The target is an SH3b domain-containing protein from Streptomyces, possibly a single domain of it, with this sequence: MLFGGLVAIAPAASALPAACAKDDTFPIPLKETTTASVNLRKNPGTGSASLGLLAKGTKFSGRCLAAKGGTNWTYGKVLSGANKGRWGWVMWEYLRD

Its site is made of loops and adjoining strands. The binder is a helical miniprotein of 88 residues, which starts as: NERKKLKRYVRTNKSMLKQLKEEYKELKKGVTDKKIKELLKKLEDIIKKLEFFIEEKVPLKIFKFAVVDFLETVIKILELKEEIRKNQ

Modelled complex:
């Protein structure tokens, strides 16, 4: 349970998209929850294609942040709901721990 | 821009600290071994340091090094717990 996060930190850091800001890559996955219905996007930014809609209350494992279009985006893995297992970007303002 | 960066810094680091505190609480349960208690004290001290770092808004790099120190100490605790289990 506890050490899944430690092992995942090292491999996940090497697998993160280039859009991740180097100073905003998390040393541990951050468990967060969507506060509204939001798009899971292919790249940061509202102009990026939606990979699916995340319902309010969707669990999300965040790995890094990127700035785009005057706001922040969190890259991570969807942990619950219809899009479980998918990776993508979610607007940071719609995530809470 | 500076306000957005500050809000991001505080929220991210508080979220990390919250998860580390949860880990500490679970590791502490049922511990009687003196060596493990000493390492748990180190974890408690690192938590206090991280709280201070959030209040003082230290550079994220410094905060992250303390998080890594915490995680390395957790590994030591789990190794000792496993050694104790195997010797029972």
């Amino acid at each position: 349970m506890l050490f899944g996060g430690l092992v995942a930190i090292a491999p996940a850091a090497s697998a993160l998209p280039a859009a991740c800001a180097k100073d905003d890559t998390f040393p541990i996955p951050l468990k967060e929850t969507t506060t509204a219905s939001v798009n899971l996007r292919k790249n940061p930014g509202t102009g990026s294609a939606s990979l699916g809609l995340l319902a309010k209350g969707t669990k999300f494992s965040g790995r890094c942040l990127a700035a785009k279009g005057g706001t922040n985006w969190t890259y991570g893995k969807v942990l619950s709901g219809a899009n479980k297992g998918r990776w993508g970007w979610v607007m940071w303002e719609y995530l809470r721990d | 821009n500076e306000r957005k960066k500050l809000k991001r810094y505080v929220r991210t680091n508080k979220s990390m600290l919250k998860q580390l505190k949860e880990e500490y609480k679970e590791l502490k349960k049922g511990v009687t071994d003196k060596k493990i208690k000493e390492l748990l004290k180190k974890l408690e001290d690192i938590i206090k340091k991280l709280e201070f770092f959030i209040e003082e808004k230290v550079p994220l790099k410094i905060f992250k090094f303390a998080v890594v120190d915490f995680l390395e100490t957790v590994i030591k605790i789990l190794e000792l717990k496993e050694e104790i289990r195997k010797n029972q």

On the target, a loop runs from the charged Lys22, Asp23 and Asp24 into the nonpolar Phe26, Pro27, Ile28 and Pro29, then joins a strand at Leu30. The site also includes target Leu65, Asn72, Trp92 and residues near both chain ends.

Every structure and effect described here is a computational prediction, and none has been confirmed by experiment. Each step mutates the template, meaning the best binder so far. The first template is the starting design, which cannot be placed on the target reliably.

Phe53→Leu, placed in helix 2 of the template, shifts predicted binding very favorably. The binder now takes up a defined position, yet Leu53 makes no lasting contact with the target. The effect is presumably indirect, perhaps because the smaller side chain lets the helices fit together better. The mutation is carried forward.

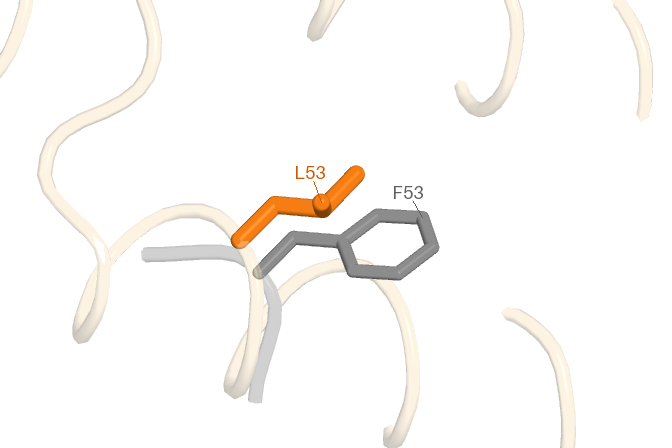
Phe53→Leu, with the old side chain gray and the new one orange; target residues, blue in close-ups, are too distant to appear here. The close-ups each come from a single predicted structure, whose polar contacts are dashed; the text counts only contacts that most of the models share.

When Leu71→Phe is applied in helix 3, binding is expected to weaken sharply. Leu71 rests against target Ile9 and Ile28, whereas the variant has no dependable placement. Both side chains are hydrophobic, so the likely problem is the bulk or rigidity of the ring. Leucine stays.

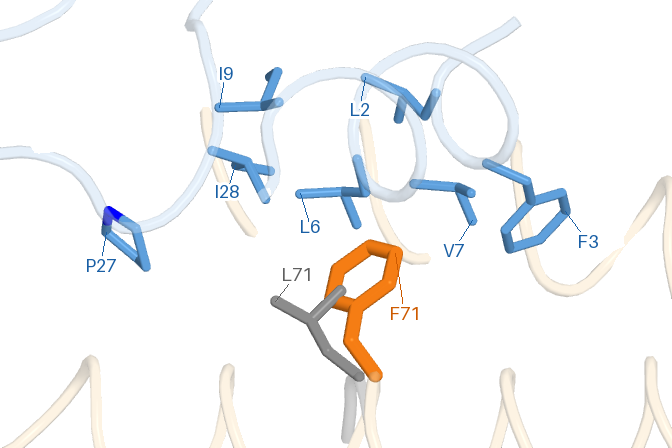
Leu71→Phe with target residues including Phe3, Ile9, Pro27 and Ile28.

Binding is evaluated for Lys64→His in helix 3, which is predicted to hurt it. Lys64 lies against target Pro27 and hydrogen bonds to the backbone of target Lys22. Histidine keeps the proline contact but loses the bond, probably for lack of reach. Binder Leu60 and Lys61 also let go of the same loop, and the template is retained.

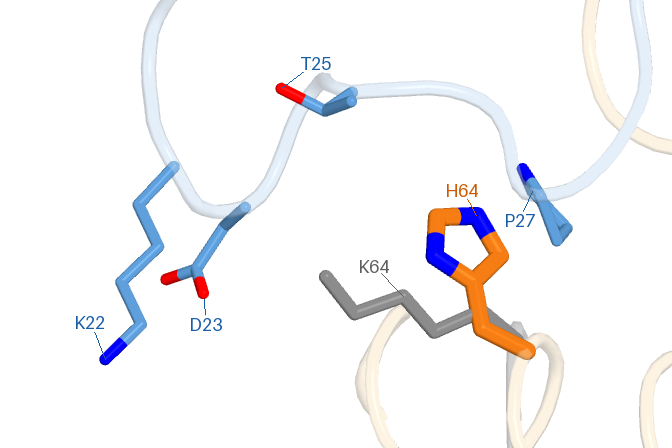
Lys64→His beside target Lys22, Asp23, Thr25 and Pro27.

Tyr9→Arg with Lys64→Asn: modelled binding deteriorates versus the template. In helix 1, Tyr9 grazes target Asp24, while arginine finds no steady partner. Asn64 stays on target Pro27 but bonds to the target backbone at Thr25 instead of Lys22, and binder Lys61 leaves target Asp23. Neither mutation can be blamed alone, and both are dropped.

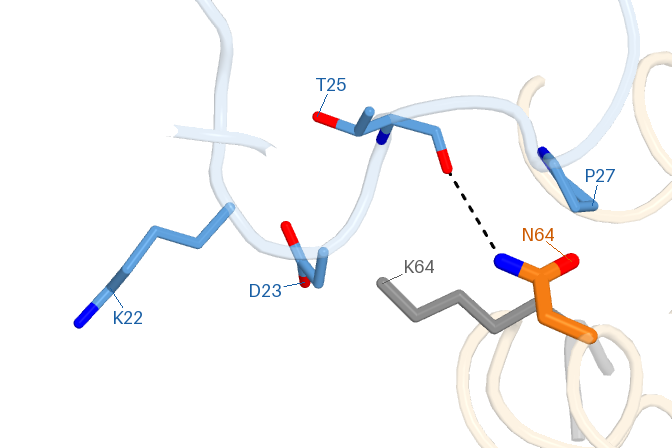
Lys64→Asn beside target Lys22, Asp23, Thr25 and Pro27.

In predicted binding, the Met16→Asp variant is severely impaired. Met16 extends from helix 1 onto target Pro27, Ile28 and Leu30, and with aspartate no convincing complex forms. A short, charged side chain would cover this greasy patch poorly and be costly to pull out of water. Methionine remains.

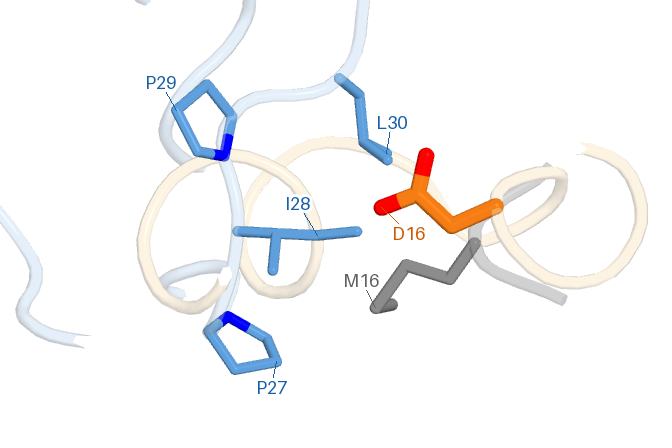
Met16→Asp, overlaid on the earlier design's pose, with target Pro27, Ile28, Pro29 and Leu30.

Lys18→Tyr and Glu23→Met, placed together in helix 1, shift computed binding very unfavorably. The original residues only brush target Asp97 and Leu2, respectively, yet the variant's position becomes uncertain. Such light contacts do not explain so large a loss. The pair is discarded.

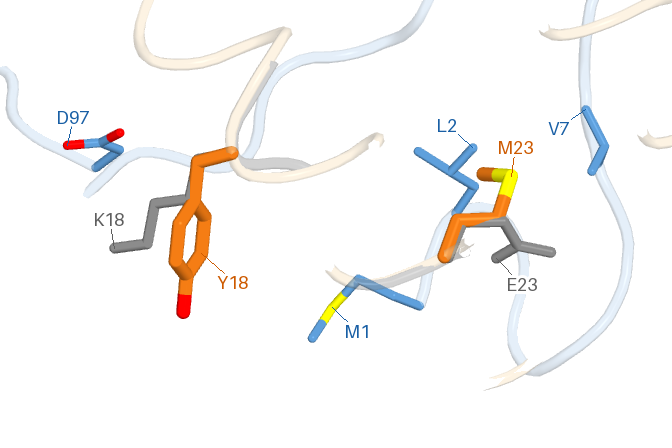
Lys18→Tyr and Glu23→Met, overlaid on the earlier design's pose, with target Met1, Leu2, Val7 and Asp97.

When Lys18→Glu and Gln19→Ser are applied, modelled binding weakens greatly, and the binder has no reliable placement. Serine may be too short to replace Gln19 against target Leu30, and glutamate may be repelled by target Asp97, which Lys18 skims. The two effects cannot be separated, and neither mutation is kept.

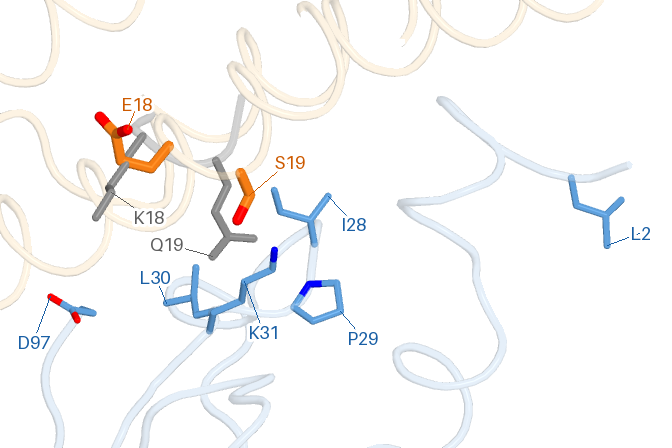
Lys18→Glu and Gln19→Ser with target residues including Leu30, Lys31 and Asp97.

Evaluating Lys64→Ile shows it to hurt predicted binding badly. Isoleucine cannot make lysine's hydrogen bond to the backbone of target Lys22, and no well-defined complex emerges. Alongside the milder losses of the histidine and asparagine variants, this suggests that the position needs a polar tip as well as carbon to lay on target Pro27. Lysine stays.

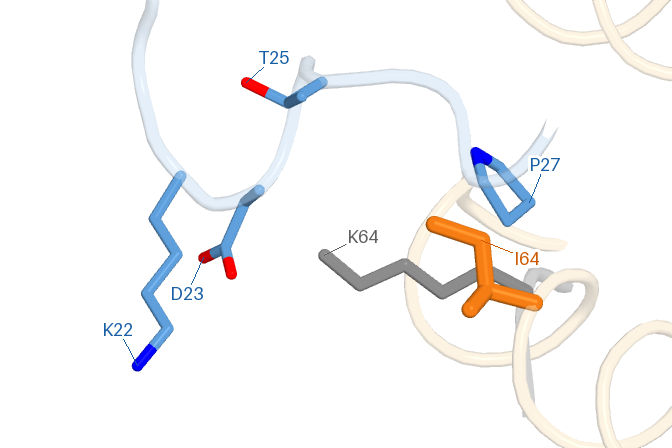
Lys64→Ile beside target Lys22, Asp23, Thr25 and Pro27.

Leu60→Glu in helix 3: computed binding falls below the template's. Leucine nestles against target Asp24 and Phe26, whereas glutamate merely grazes target Asp23. Trading a nonpolar contact for a negative charge beside an acidic loop probably outweighs the backbone hydrogen bonds gained elsewhere. The template stands.

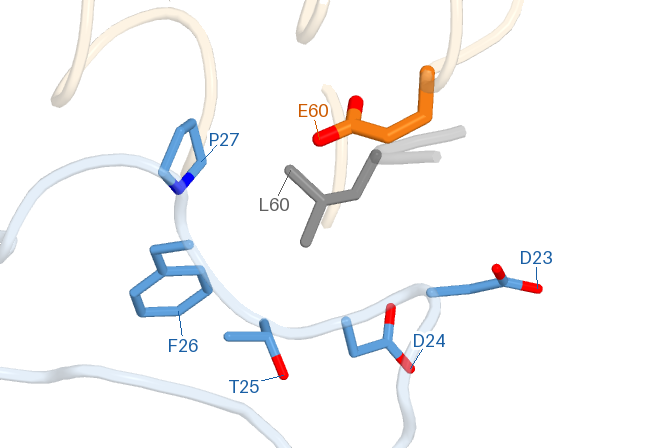
Leu60→Glu with the target loop from Asp23 to Pro27.

Binding-wise, the variant with Leu6→Lys and Lys76→Glu is predicted to be improved. Neither position, in helices 1 and 3 respectively, steadily touches the target before or after, but binder Gln19 gains a hydrogen bond to the backbone of target Lys31. The benefit seems indirect and cannot be assigned to either mutation. Both enter the template.

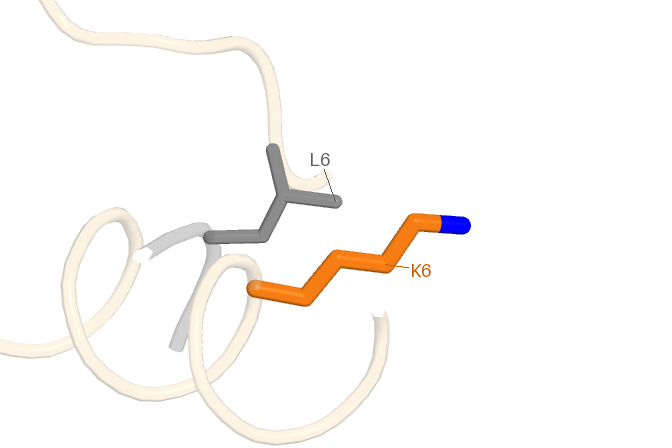
Leu6→Lys, with no target residue near enough to be drawn.

Arg11→Gln, placed in helix 1 of this template, shifts predicted binding unfavorably. Arginine forms a salt bridge with target Glu32, bonds to the target backbone at Trp92 and Leu95, and leans on target Trp92 and Arg96 despite the latter's like charge. Glutamine keeps only the packing against Trp92. Arginine's long reach and multiple hydrogen bond donors appear to matter, and it is retained.

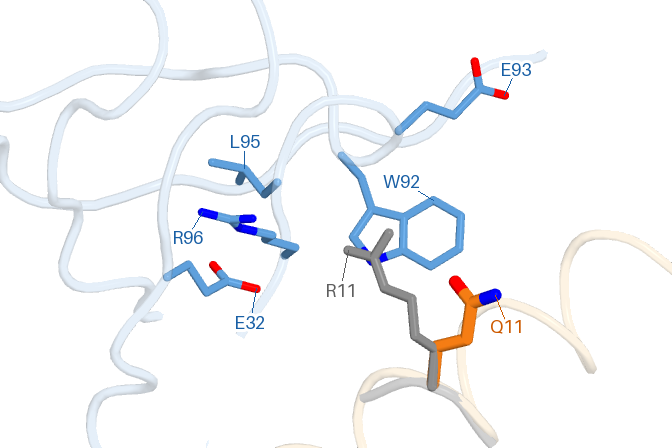
Arg11→Gln with target Glu32, Trp92, Glu93, Leu95 and Arg96.

When Tyr9→Asp is applied, binding is expected to strengthen greatly. Tyr9 has no lasting target contact in this template, and aspartate sits near the like charge of target Asp24, so its own contacts do not explain the gain. The binder may instead settle differently: its Thr12 now meets target Leu65, its Gln19 target Ile28, and its Leu71 target Pro27. Binder Arg11 loses its salt bridge to target Glu32, which suggests that this bridge is dispensable. The variant becomes the template.

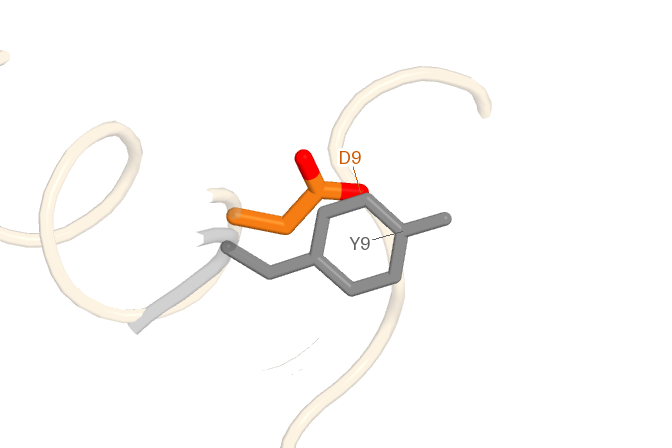
Tyr9→Asp, with no target residue near enough to be drawn.

Binding is evaluated for Glu23→Gly, which is predicted neither to help nor to hurt appreciably. Both residues only skim the target's N-terminal segment. Binder Leu20, Phe70 and Val74 gain contact with target Phe3 while binder Ser15 leaves target Leu30, changes that may offset each other. The mutation is not adopted.

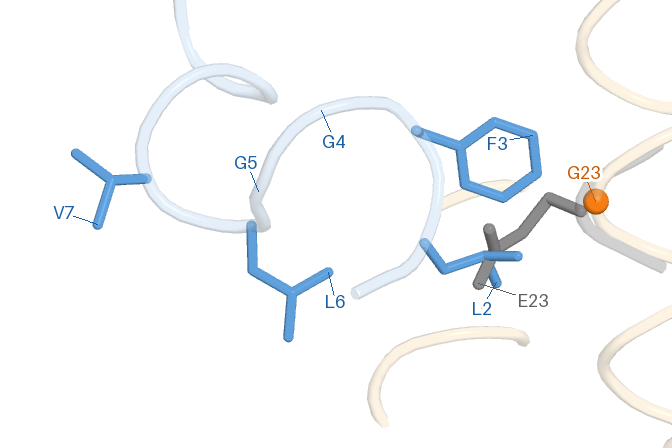
Glu23→Gly with the target segment from Leu2 to Val7.

Arg8→Tyr with Glu23→Met: modelled binding deteriorates steeply versus the template. Arg8, in helix 1, forms a salt bridge with target Asp24, hydrogen bonds to target Asn72, and lies against target Leu65, Asn72 and Trp92. Tyrosine still touches the last two and bonds to target Glu93, but loses the rest, while binder Arg11 and Thr12 also give up contacts. Met23 gains a contact with target Leu6. Losing arginine is a plausible cause, but Glu23→Met also features in an earlier large drop and may share the blame. Both are rejected.

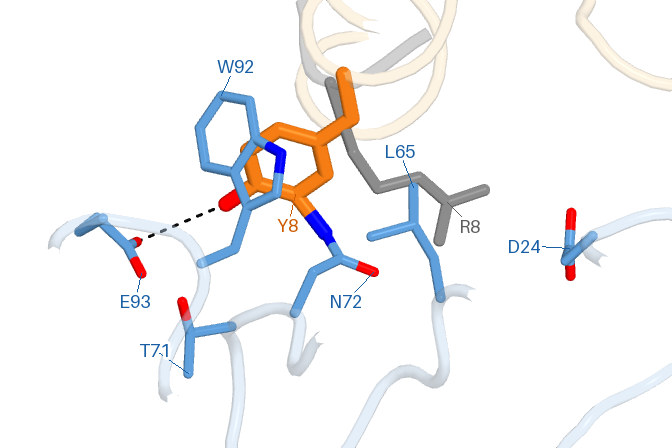
Arg8→Tyr with target residues including Asp24, Leu65, Asn72, Trp92 and Glu93.

In computed binding, the Leu71→Val variant is essentially unchanged. Leucine touches target Pro27 and Ile28, whereas valine touches target Phe3, and binder Met16 gains target Phe26. Given the phenylalanine result on an earlier template, this position seems to tolerate shrinking better than growing. The template keeps leucine.

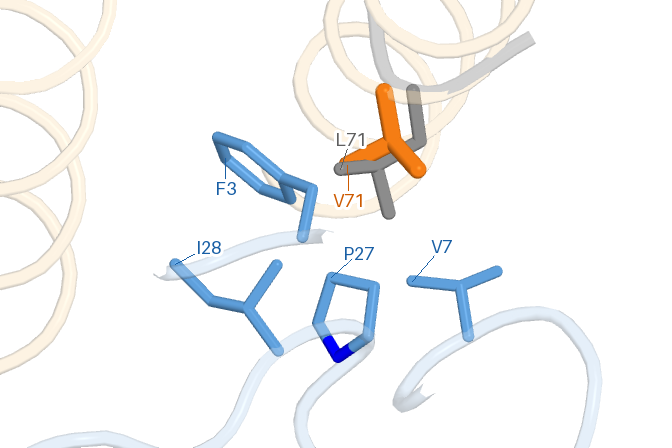
Leu71→Val with target Phe3, Val7, Pro27 and Ile28.

Lys4→Ala, placed near the start of helix 1, leaves predicted binding about where it was. Lysine's hydrogen bond to the backbone of target Gly70 disappears, and alanine just brushes target Asn72. That bond is probably worth little, as is common where water competes at an interface's edge. The template is unchanged.

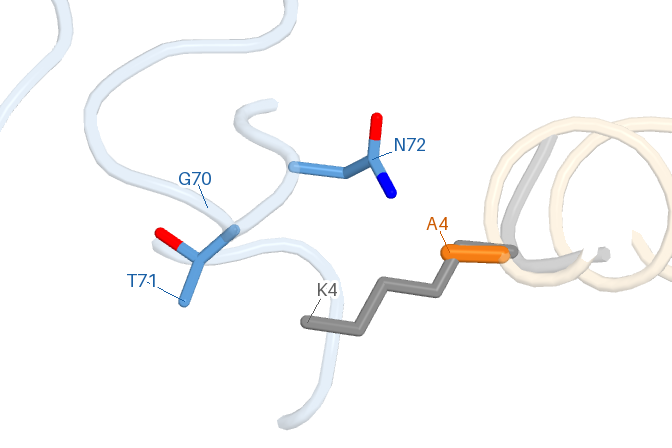
Lys4→Ala with target Gly70, Thr71 and Asn72.

When Lys4→Leu is applied, binding is expected to persist much as before. Leucine also gives up the bond to target Gly70 and only grazes that loop and target Trp92. The nonpolar side chain apparently finds nothing to grip, and it is not carried forward.

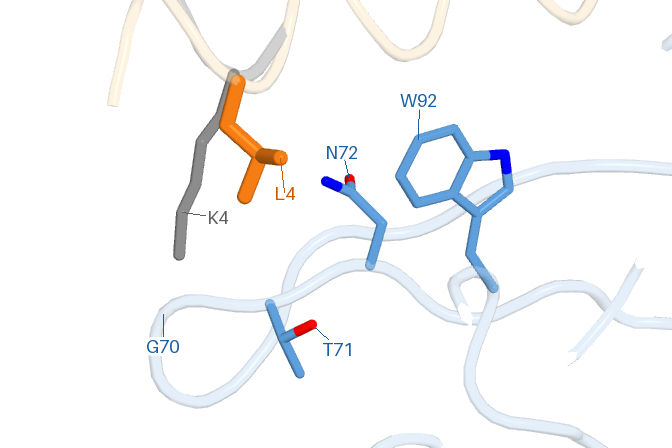
Lys4→Leu with target Gly70, Thr71, Asn72 and Trp92.

Binding is evaluated for Met16→Tyr, which is predicted to hurt it. Tyrosine keeps methionine's contacts with target Pro27, Ile28 and Leu30, reaches target Phe26, and bonds to the backbone of target Ile28. However, binder Gln19 loses target Ile28 and binder Leu71 loses target Pro27. The rigid ring may gain its contacts at its neighbors' expense, so a mutation is best judged across the whole interface. Methionine stays.

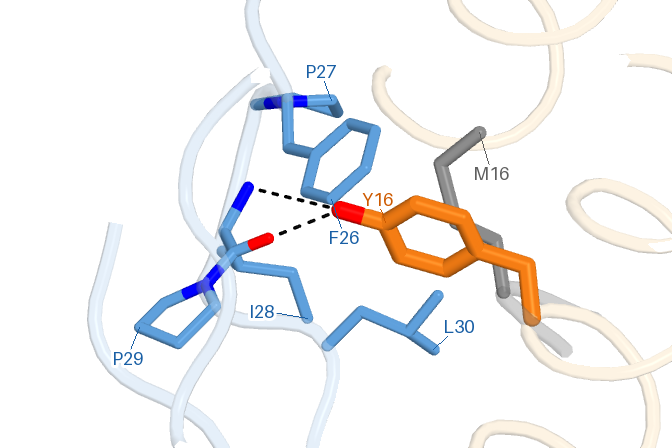
Met16→Tyr with the target segment from Phe26 to Leu30.

The best design of the series carries Phe53→Leu, Leu6→Lys, Lys76→Glu and Tyr9→Asp. It has a confidently modelled interface and is predicted to bind far better than the start. Its sequence is: NERKKKKRDVRTNKSMLKQLKEEYKELKKGVTDKKIKELLKKLEDIIKKLEFLIEEKVPLKIFKFAVVDFLETVIEILELKEEIRKNQ

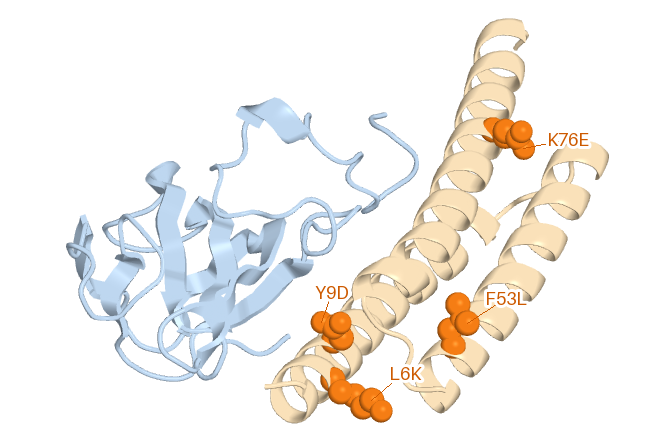
The whole final complex, with the target pale blue, the binder pale orange and the side chains that differ from the start as orange spheres.

Against this target, the predictions favor a binder that engages through helices 1 and 3, with a nonpolar center and polar groups reaching for the target's backbone. At the center, they favor flexible Met16 over target Pro27, Ile28 and Leu30, supported by Val67 and a modest aliphatic residue at binder position 71, with Leu60 against target Phe26. Around these, long polar side chains fare best: Lys64 bonding to the target backbone at Lys22 and Thr25, and Arg11 at Trp92 and Leu95. Binder Arg8, paired with target Asp24, and binder Gln19, bonding to target Pro29 and Lys31, also look worth keeping, though neither is tested alone.

The predictions disfavor acidic residues at binder positions 16 and 60, aromatic rings at 16 and 71, and shorter side chains at 11 and 64, especially a nonpolar one at 64. Binder position 4 is tolerant, and position 23 accepts glycine. Positions with little direct contact deserve attention too, since the predicted gains come from leucine at 53, aspartate at 9, and lysine at 6 together with glutamate at 76.